The target is the KfrA N-terminal DNA-binding domain-containing protein from bacteria.

Target sequence: MLKTDYQNALLDPADAFATPDGVLACRDLSRAQKIEILRRWEHDANEEAVAVEEGMPGGTPAIVRQVSLALETLERDGEAAPASPTKHGG

Starting nanobody, numbered sequentially along the chain: EVQLVESGGGLVQPGGSLRLSCAASGFPFRNYAISWVRQAPGKGLEWIGRIAATGATEYNPSLESLVTISRDNSKNTLYLQMNSLRAEDTATYYCARRRRRGPLGIGALAYWGQGTTVTVSS

Computed backbone of the complex, before any changes:
Amino acid sequence: MLKTDYQNALLDPADAFATPDGVLACRDLSRAQKIEILRRWEHDANEEAVAVEEGMPGGTPAIVRQVSLALETLERDGEAAPASPTKHGG
Amino acid sequence: EVQLVESGGGLVQPGGSLRLSCAASGFPFRNYAISWVRQAPGKGLEWIGRIAATGATEYNPSLESLVTISRDNSKNTLYLQMNSLRAEDTATYYCARRRRRGPLGIGALAYWGQGTTVTVSS
Repeated sequence: MLKTDYQNALLDPADAFATPDGVLACRDLSRAQKIEILRRWEHDANEEAVAVEEGMPGGTPAIVRQVSLALETLERDGEAAPASPTKHGG
Repeated sequence: EVQLVESGGGLVQPGGSLRLSCAASGFPFRNYAISWVRQAPGKGLEWIGRIAATGATEYNPSLESLVTISRDNSKNTLYLQMNSLRAEDTATYYCARRRRRGPLGIGALAYWGQGTTVTVSS
């Protein structure tokens, strides 16, 4: 994976990927990198979604929901990993 | 200077097809997602879809069956293919680039072309 691809995606996730699922499917990124990109995207999308709700909404689907679902997928994988706290003692 | 110039509009019969082009200059086109937006006479702006730097696309669900967006980064050109056109598709069609802010939507589109007009009529 190229560092410049990660840096460009972190700088502006929505320009780099069409959808949050595209981040999940990217084989060139680590889980941590995907989480960082999606957290950046979630923050930015939440700010825009609030503004759109106060004015005329665009035609864009609710990207905030898509980003949140993608983050849940990645965080669920981490919680299900053998390194979970319940498996640490065993 | 960011510039977007649409072309390819014109008169087309119902059921027909049309391909629009958007020539981009003044920014690193390959790194940006670009959107197509249209405005029918007397109506507001309607987002059609966008294409990310990777080439992946996302469409307005109500238009998804009618349109295809593609890009050629070597020519700094964006395309909109429209099929099965109807009178309601009569509009001015714009390509537009998003602000550097991560959020999506028409409000984030800061740079617009002058538009190309498509008229669907018998």

All structures and outcomes here are computed predictions, and none has been confirmed by experiment.

The first design made the edits I34->L + E58->N in the binder. I34 had no lasting contact with the target, and E58 only grazed the target's A18. The pair was expected to leave the complex about as stable as before, so the starting sequence stayed. L34 likewise found no steady partner, and N58 merely brushed the target's A18 and T19, suggesting that neither position contributed much.

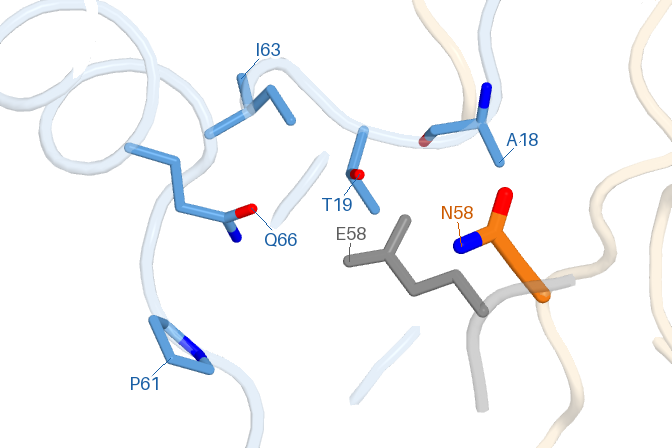
E58->N near the target's A18 and T19, with the old side chain in gray, the new one in orange and target residues in blue. These views use one predicted model apiece and draw its polar contacts as dashes; the text counts only contacts that most of the models share.

Next came R100->F in CDR3, where the arginine lightly touched the target's L11 and D12. With this edit, the binder was predicted to hold the target much as before, and it was not kept. F100 settled against both residues, and the binder's R101 picked up a contact with L11. The added packing may only have made up for losing a positive charge beside an aspartate.

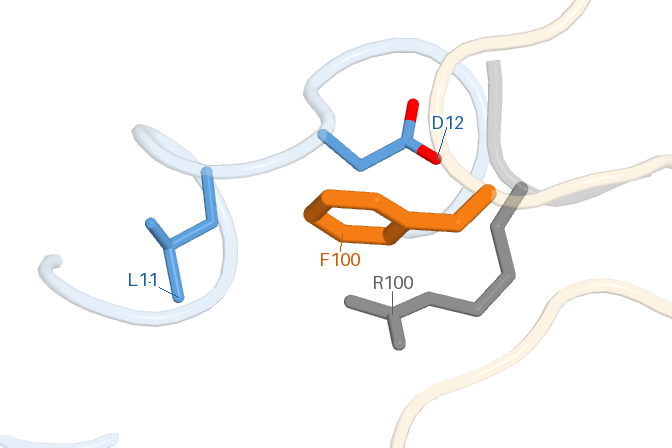
R100->F beside the target's L11 and D12.

Y32->N shrank a CDR1 tyrosine that just reached the target's D15. The model suggested essentially no effect on recognition, so the tyrosine stayed. N32 made the same faint contact, and a salt bridge appeared between the binder's R30 and the target's D5 without evident benefit. The aromatic ring was probably doing little at the interface.

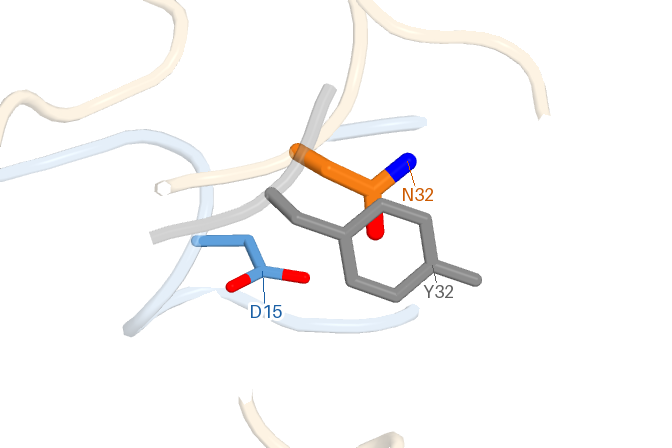
Y32->N next to the target's D15.

E58->S returned to the CDR2 glutamate that skimmed the target's A18. Predicted binding was on par with the best design so far, still the starting sequence. Serine touched A18 just as lightly. With glutamate, asparagine and serine all faring alike, this position seemed too peripheral for its charge or length to matter.

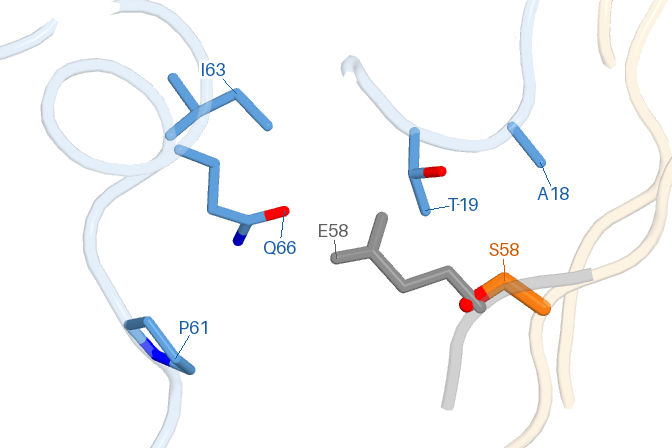
E58->S with the target's A18, T19 and I63.

A56->R put a long, charged side chain in CDR2, where alanine had made slight contact with the target's A18. In silico, affinity fell sharply, and the edit was dropped. The model could not place this binder reliably, so there were no new contacts to interpret. One possibility is that arginine needed more room than this spot offered.

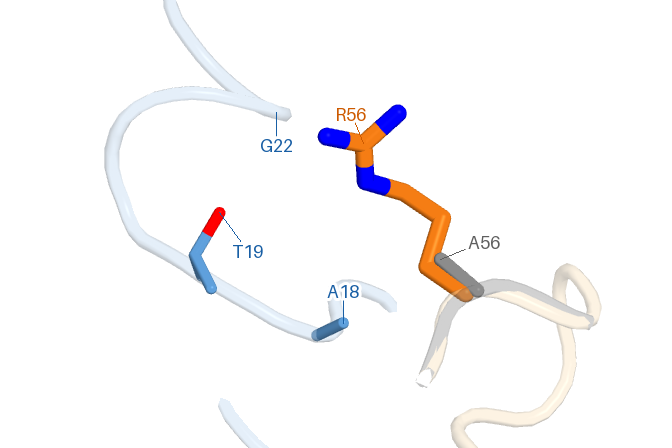
A56->R overlaid on the earlier design's pose, near the target's A18, T19 and G22.

P103->F replaced a CDR3 proline that rested against the target's E48. The edit was expected to strengthen the complex, and this became the best design so far. F103 kept the E48 contact and also reached the target's A51 and M56. The larger ring probably helped by covering nonpolar surface that proline had left open.

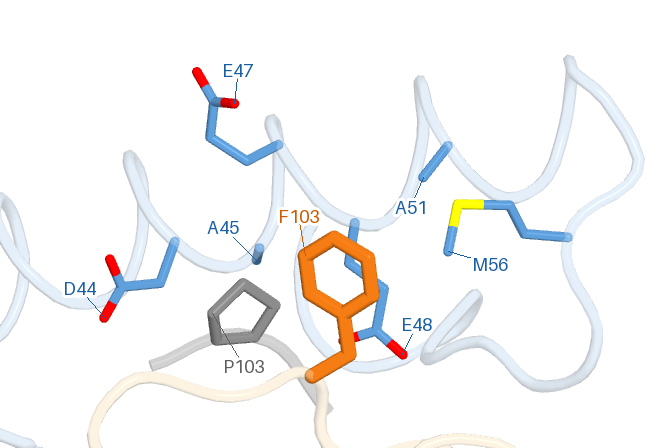
P103->F among the target's E48, A51 and M56.

On that background came R101->F + G107->N. R101 lay against the target's D12, made a backbone hydrogen bond to it, and formed a salt bridge with D44 despite the nearby positive charge of the target's R40. G107 had no regular partner. With both edits, the binder was predicted to bind far more loosely, and neither was kept. No dependable placement emerged. Losing the salt bridge is a plausible cause, though replacing a flexible glycine could also have disturbed the loop.

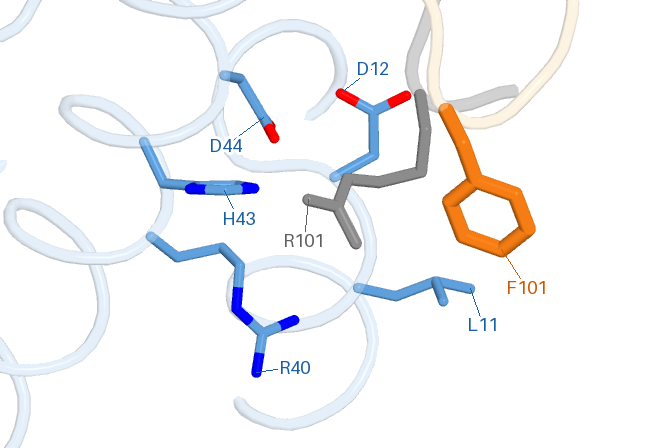
R101->F overlaid on the earlier design's pose, with the target's D12, R40 and D44.

T54->A + R98->S changed two loops at once. T54 hydrogen-bonded to the backbone of the target's A16 through both its own backbone and its side chain, while R98 formed salt bridges with the target's D12 and D15. The model suggested that the pair greatly hindered recognition, and it was set aside. The binder's position became uncertain. The missing hydroxyl, the missing charge or both could have been responsible.

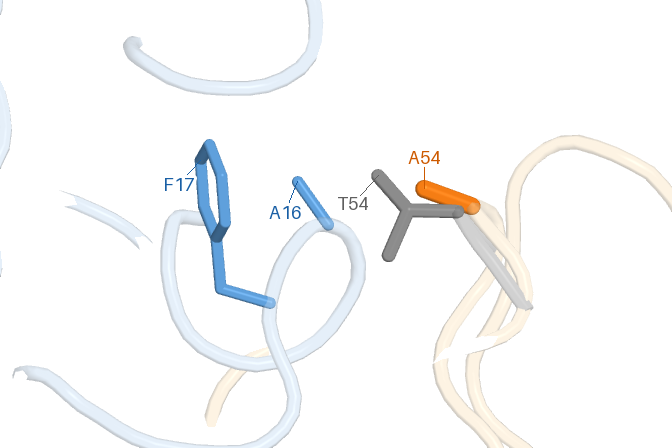
T54->A overlaid on the earlier design's pose, beside the target's A16 and F17.

T54->D + G105->S changed the same threonine, with its hydrogen bonds to the target's A16, along with a CDR3 glycine that had no consistent contact. Predicted binding was better than that of the best design so far, and both edits were carried forward. D54 kept the backbone bond and nestled against the target's A16 and F17. S105 made a backbone hydrogen bond to the target's E48 and touched its G58. Both sites gained contacts, so either could account for the improvement.

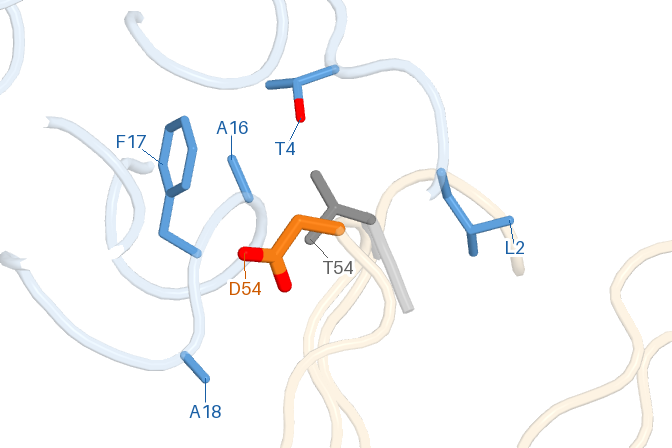
T54->D with the target's L2, A16 and F17.

A53->R + F103->R introduced two arginines. A53 shared a backbone hydrogen bond with the target's D15 and sat against A16, while F103 now covered the target's E47, E48, A51 and M56. Computed affinity dropped steeply, and the pair was discarded. The model found no convincing arrangement for the complex. Crowding at 53 or loss of the ring at 103 may have outweighed any attraction to the target's acidic residues.

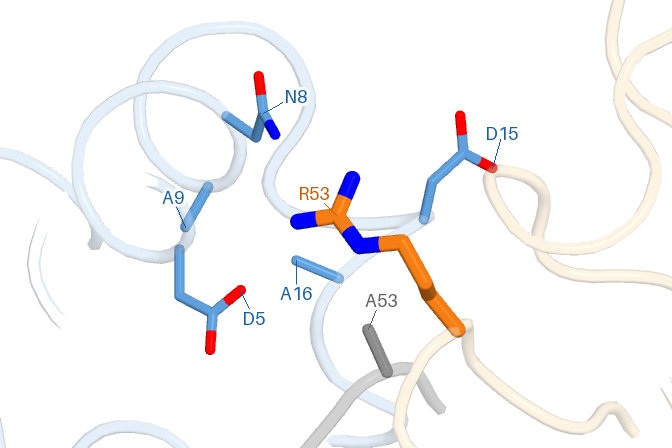
A53->R near the target's N8, D15 and A16.

D54->E + S105->D lengthened one acidic side chain and added another. D54 had contacted the target's A16 and F17, and S105 the target's E48 and G58. This variant was predicted to hold the target much more weakly and was not adopted. Its contacts could not be modelled with confidence. A negative charge at 105 might have repelled E48, or the longer side chain at 54 might have fitted poorly.

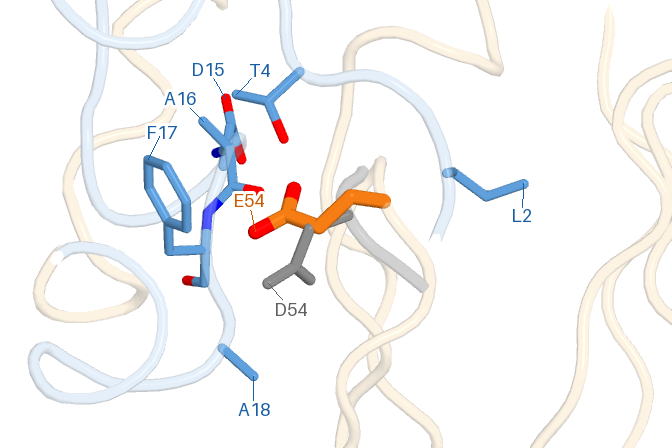
D54->E overlaid on the earlier design's pose, near the target's L2, A16 and F17.

Then came R100->S + L104->I. By now R100 hydrogen-bonded to the target's N8, leaned on D12 and formed a salt bridge with D15. L104 touched the target's A14 and made a backbone hydrogen bond to E48. The model pointed to much poorer recognition, so both residues stayed as they were. It gave no trustworthy structure, but serine was probably too short for the arginine's contacts, and isoleucine's branch near the backbone could have altered the loop.

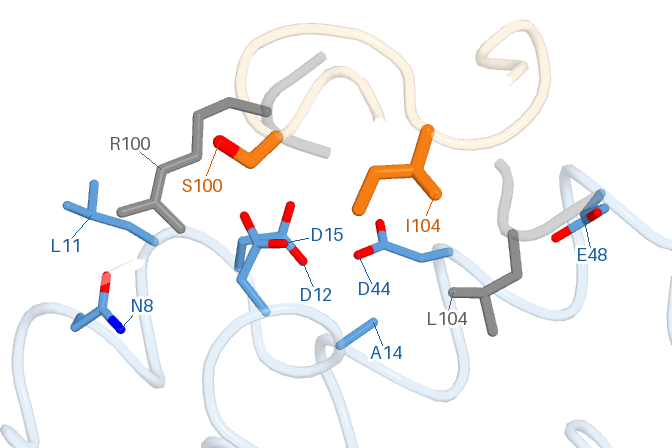
R100->S + L104->I overlaid on the earlier design's pose, with the target's N8, D12, A14, D15 and E48.

G102->A + S105->T added a methyl group at each of two CDR3 positions. G102 only brushed the target's D12, while S105 contacted the target's E48 and G58. The pair was expected to strengthen the complex, and it became the best design so far. A102 still just grazed D12, and T105 traded the serine's contacts for packing against the target's M56. That packing may have helped, as may a stiffer loop with alanine in place of glycine.

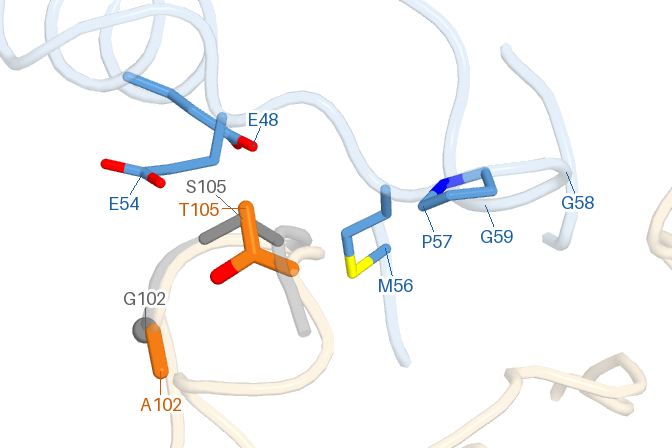
G102->A + S105->T with the target's E48, M56 and G58.

Y32->V + R101->L replaced the tyrosine at the edge of the target's D15 and the arginine that lay against the target's D12, R40 and D44. The resulting binder was predicted to bind far more loosely, and the edits were dropped. V32 kept its faint contact. L101 held on to D12 but lost the rest, including the D44 salt bridge. The binder's F103 also lost the target's E47, and L104 lost its bond to E48. Since position 32 had tolerated asparagine, removing the arginine was the likelier cause.

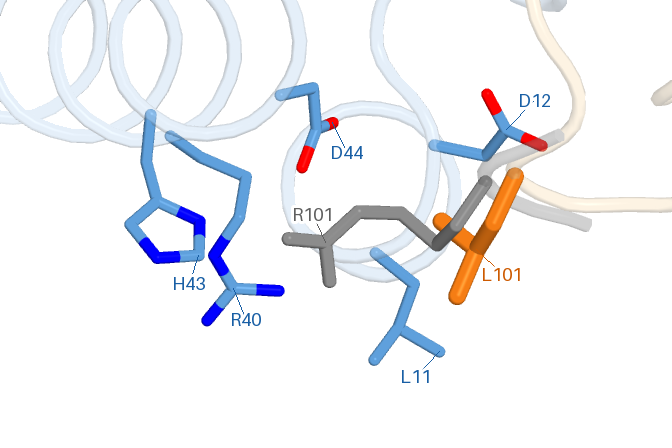
R101->L among the target's D12, R40 and D44.

A53->G + R100->W altered the alanine beside the target's D15 and A16 and the arginine engaging the target's N8, D12 and D15. The model suggested severely impaired recognition, and the pair was left behind. No clear binding position emerged. Glycine may have loosened CDR2, or tryptophan may have cost polar contacts. Phenylalanine had been tolerated at 100, but in a design where the arginine had not yet made those contacts.

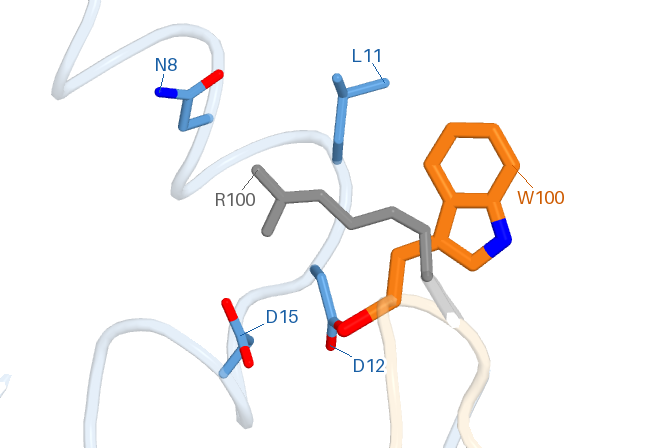
R100->W beside the target's N8, L11, D12 and D15.

D54->Y + F103->Y introduced two tyrosines. D54 shared backbone hydrogen bonds with the target's L2 and A16 and touched F17, while F103 rested on the target's E47, E48 and A51. Predicted binding was far worse than that of the best design so far, which stayed in place. Y54 kept A16 and reached the target's T4, D5 and N8, but gave up L2 and F17, and Y103 lost E47. Despite some new packing elsewhere, the binder's A33 and R50 lost hydrogen bonds to the target's D15 and F17, respectively. The added bulk may have shifted the binder off its established contacts.

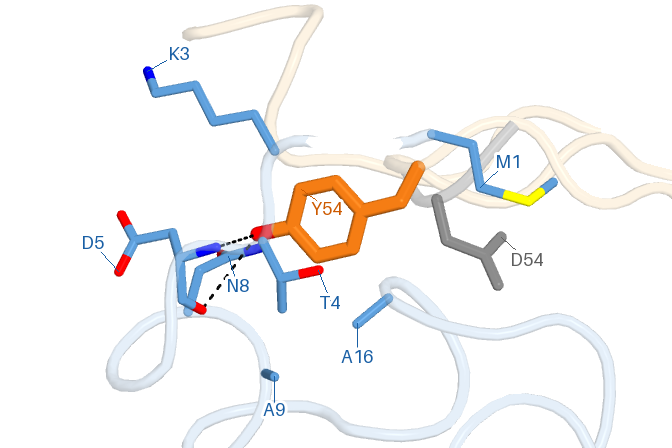
D54->Y with the target's T4, D5, N8 and A16.

T105->V swapped a hydroxyl for a methyl group on the residue touching the target's M56. In silico, this lowered affinity drastically, so threonine stayed. The model could no longer settle on a placement, which the M56 contact alone does not explain. Since glycine, serine and threonine had all been accommodated, a branched, wholly nonpolar side chain may have suited the loop poorly.

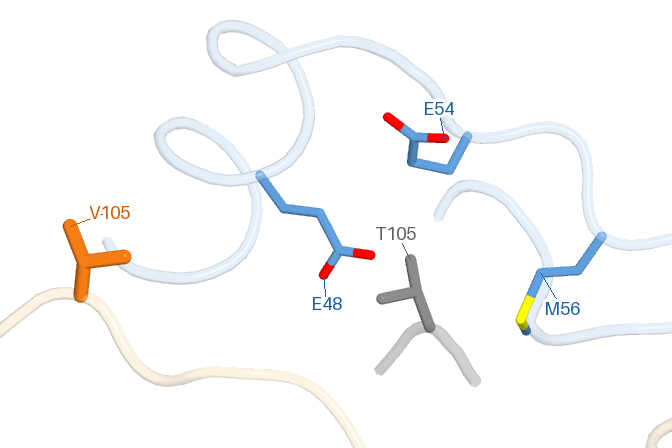
T105->V overlaid on the earlier design's pose, near the target's E48, E54 and M56.

N31->Y + R101->G changed a CDR1 asparagine that touched the target's N8 and bonded to it through the backbone, along with the arginine spanning the target's D12, R40 and D44. The pair was expected to weaken the complex and was not kept. Y31 lay against the target's D5 and N8 without the hydrogen bond, and G101 retained only its backbone bond to D12. Losing the arginine's side chain again looked costly, although it was never edited alone.

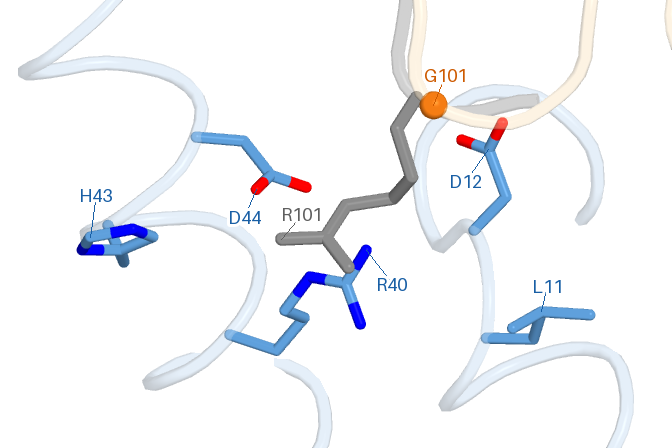
R101->G with the target's D12, R40 and D44.

The best design overall carried T54->D + G102->A + P103->F + G105->T. Its predicted binding was far better than that of the starting nanobody, with moderate confidence in the modelled interface.

Its sequence: EVQLVESGGGLVQPGGSLRLSCAASGFPFRNYAISWVRQAPGKGLEWIGRIAADGATEYNPSLESLVTISRDNSKNTLYLQMNSLRAEDTATYYCARRRRRAFLTIGALAYWGQGTTVTVSS

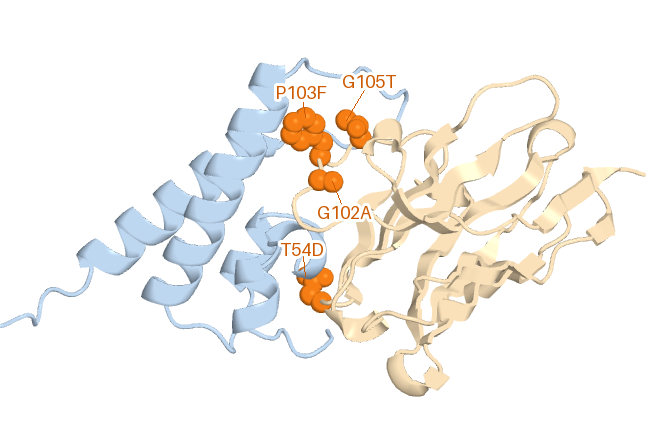
The whole final complex, with the target in pale blue, the binder in pale orange and the side chains that differ from the start as orange spheres.

For this target, the predictions favor a CDR3 that meets the acidic residues with arginines and the neighboring helix with nonpolar side chains. The binder's R98 paired with the target's D12 and D15, R100 with D15, and R101 with D44. Phenylalanine at binder position 103, over the target's E47, E48 and A51, was the only edit to improve predicted binding by itself. Around it, the favored loop had alanine at 102, leucine at 104 against the target's A14, and threonine at 105 against the target's M56.

In the other loops, the predictions favor a close fit along the target's A14 to A18, with alanines at binder positions 33, 52 and 53, a short aspartate at 54, and R50 hydrogen-bonding to the target's backbone. Binder positions 32, 34 and 58 appeared more forgiving. The clearest things to avoid are arginine at 56 and valine at 105. On the less certain evidence of paired edits, the predictions also disfavor removing R98 or R101, enlarging 53 or 54, and placing a negative charge at 105.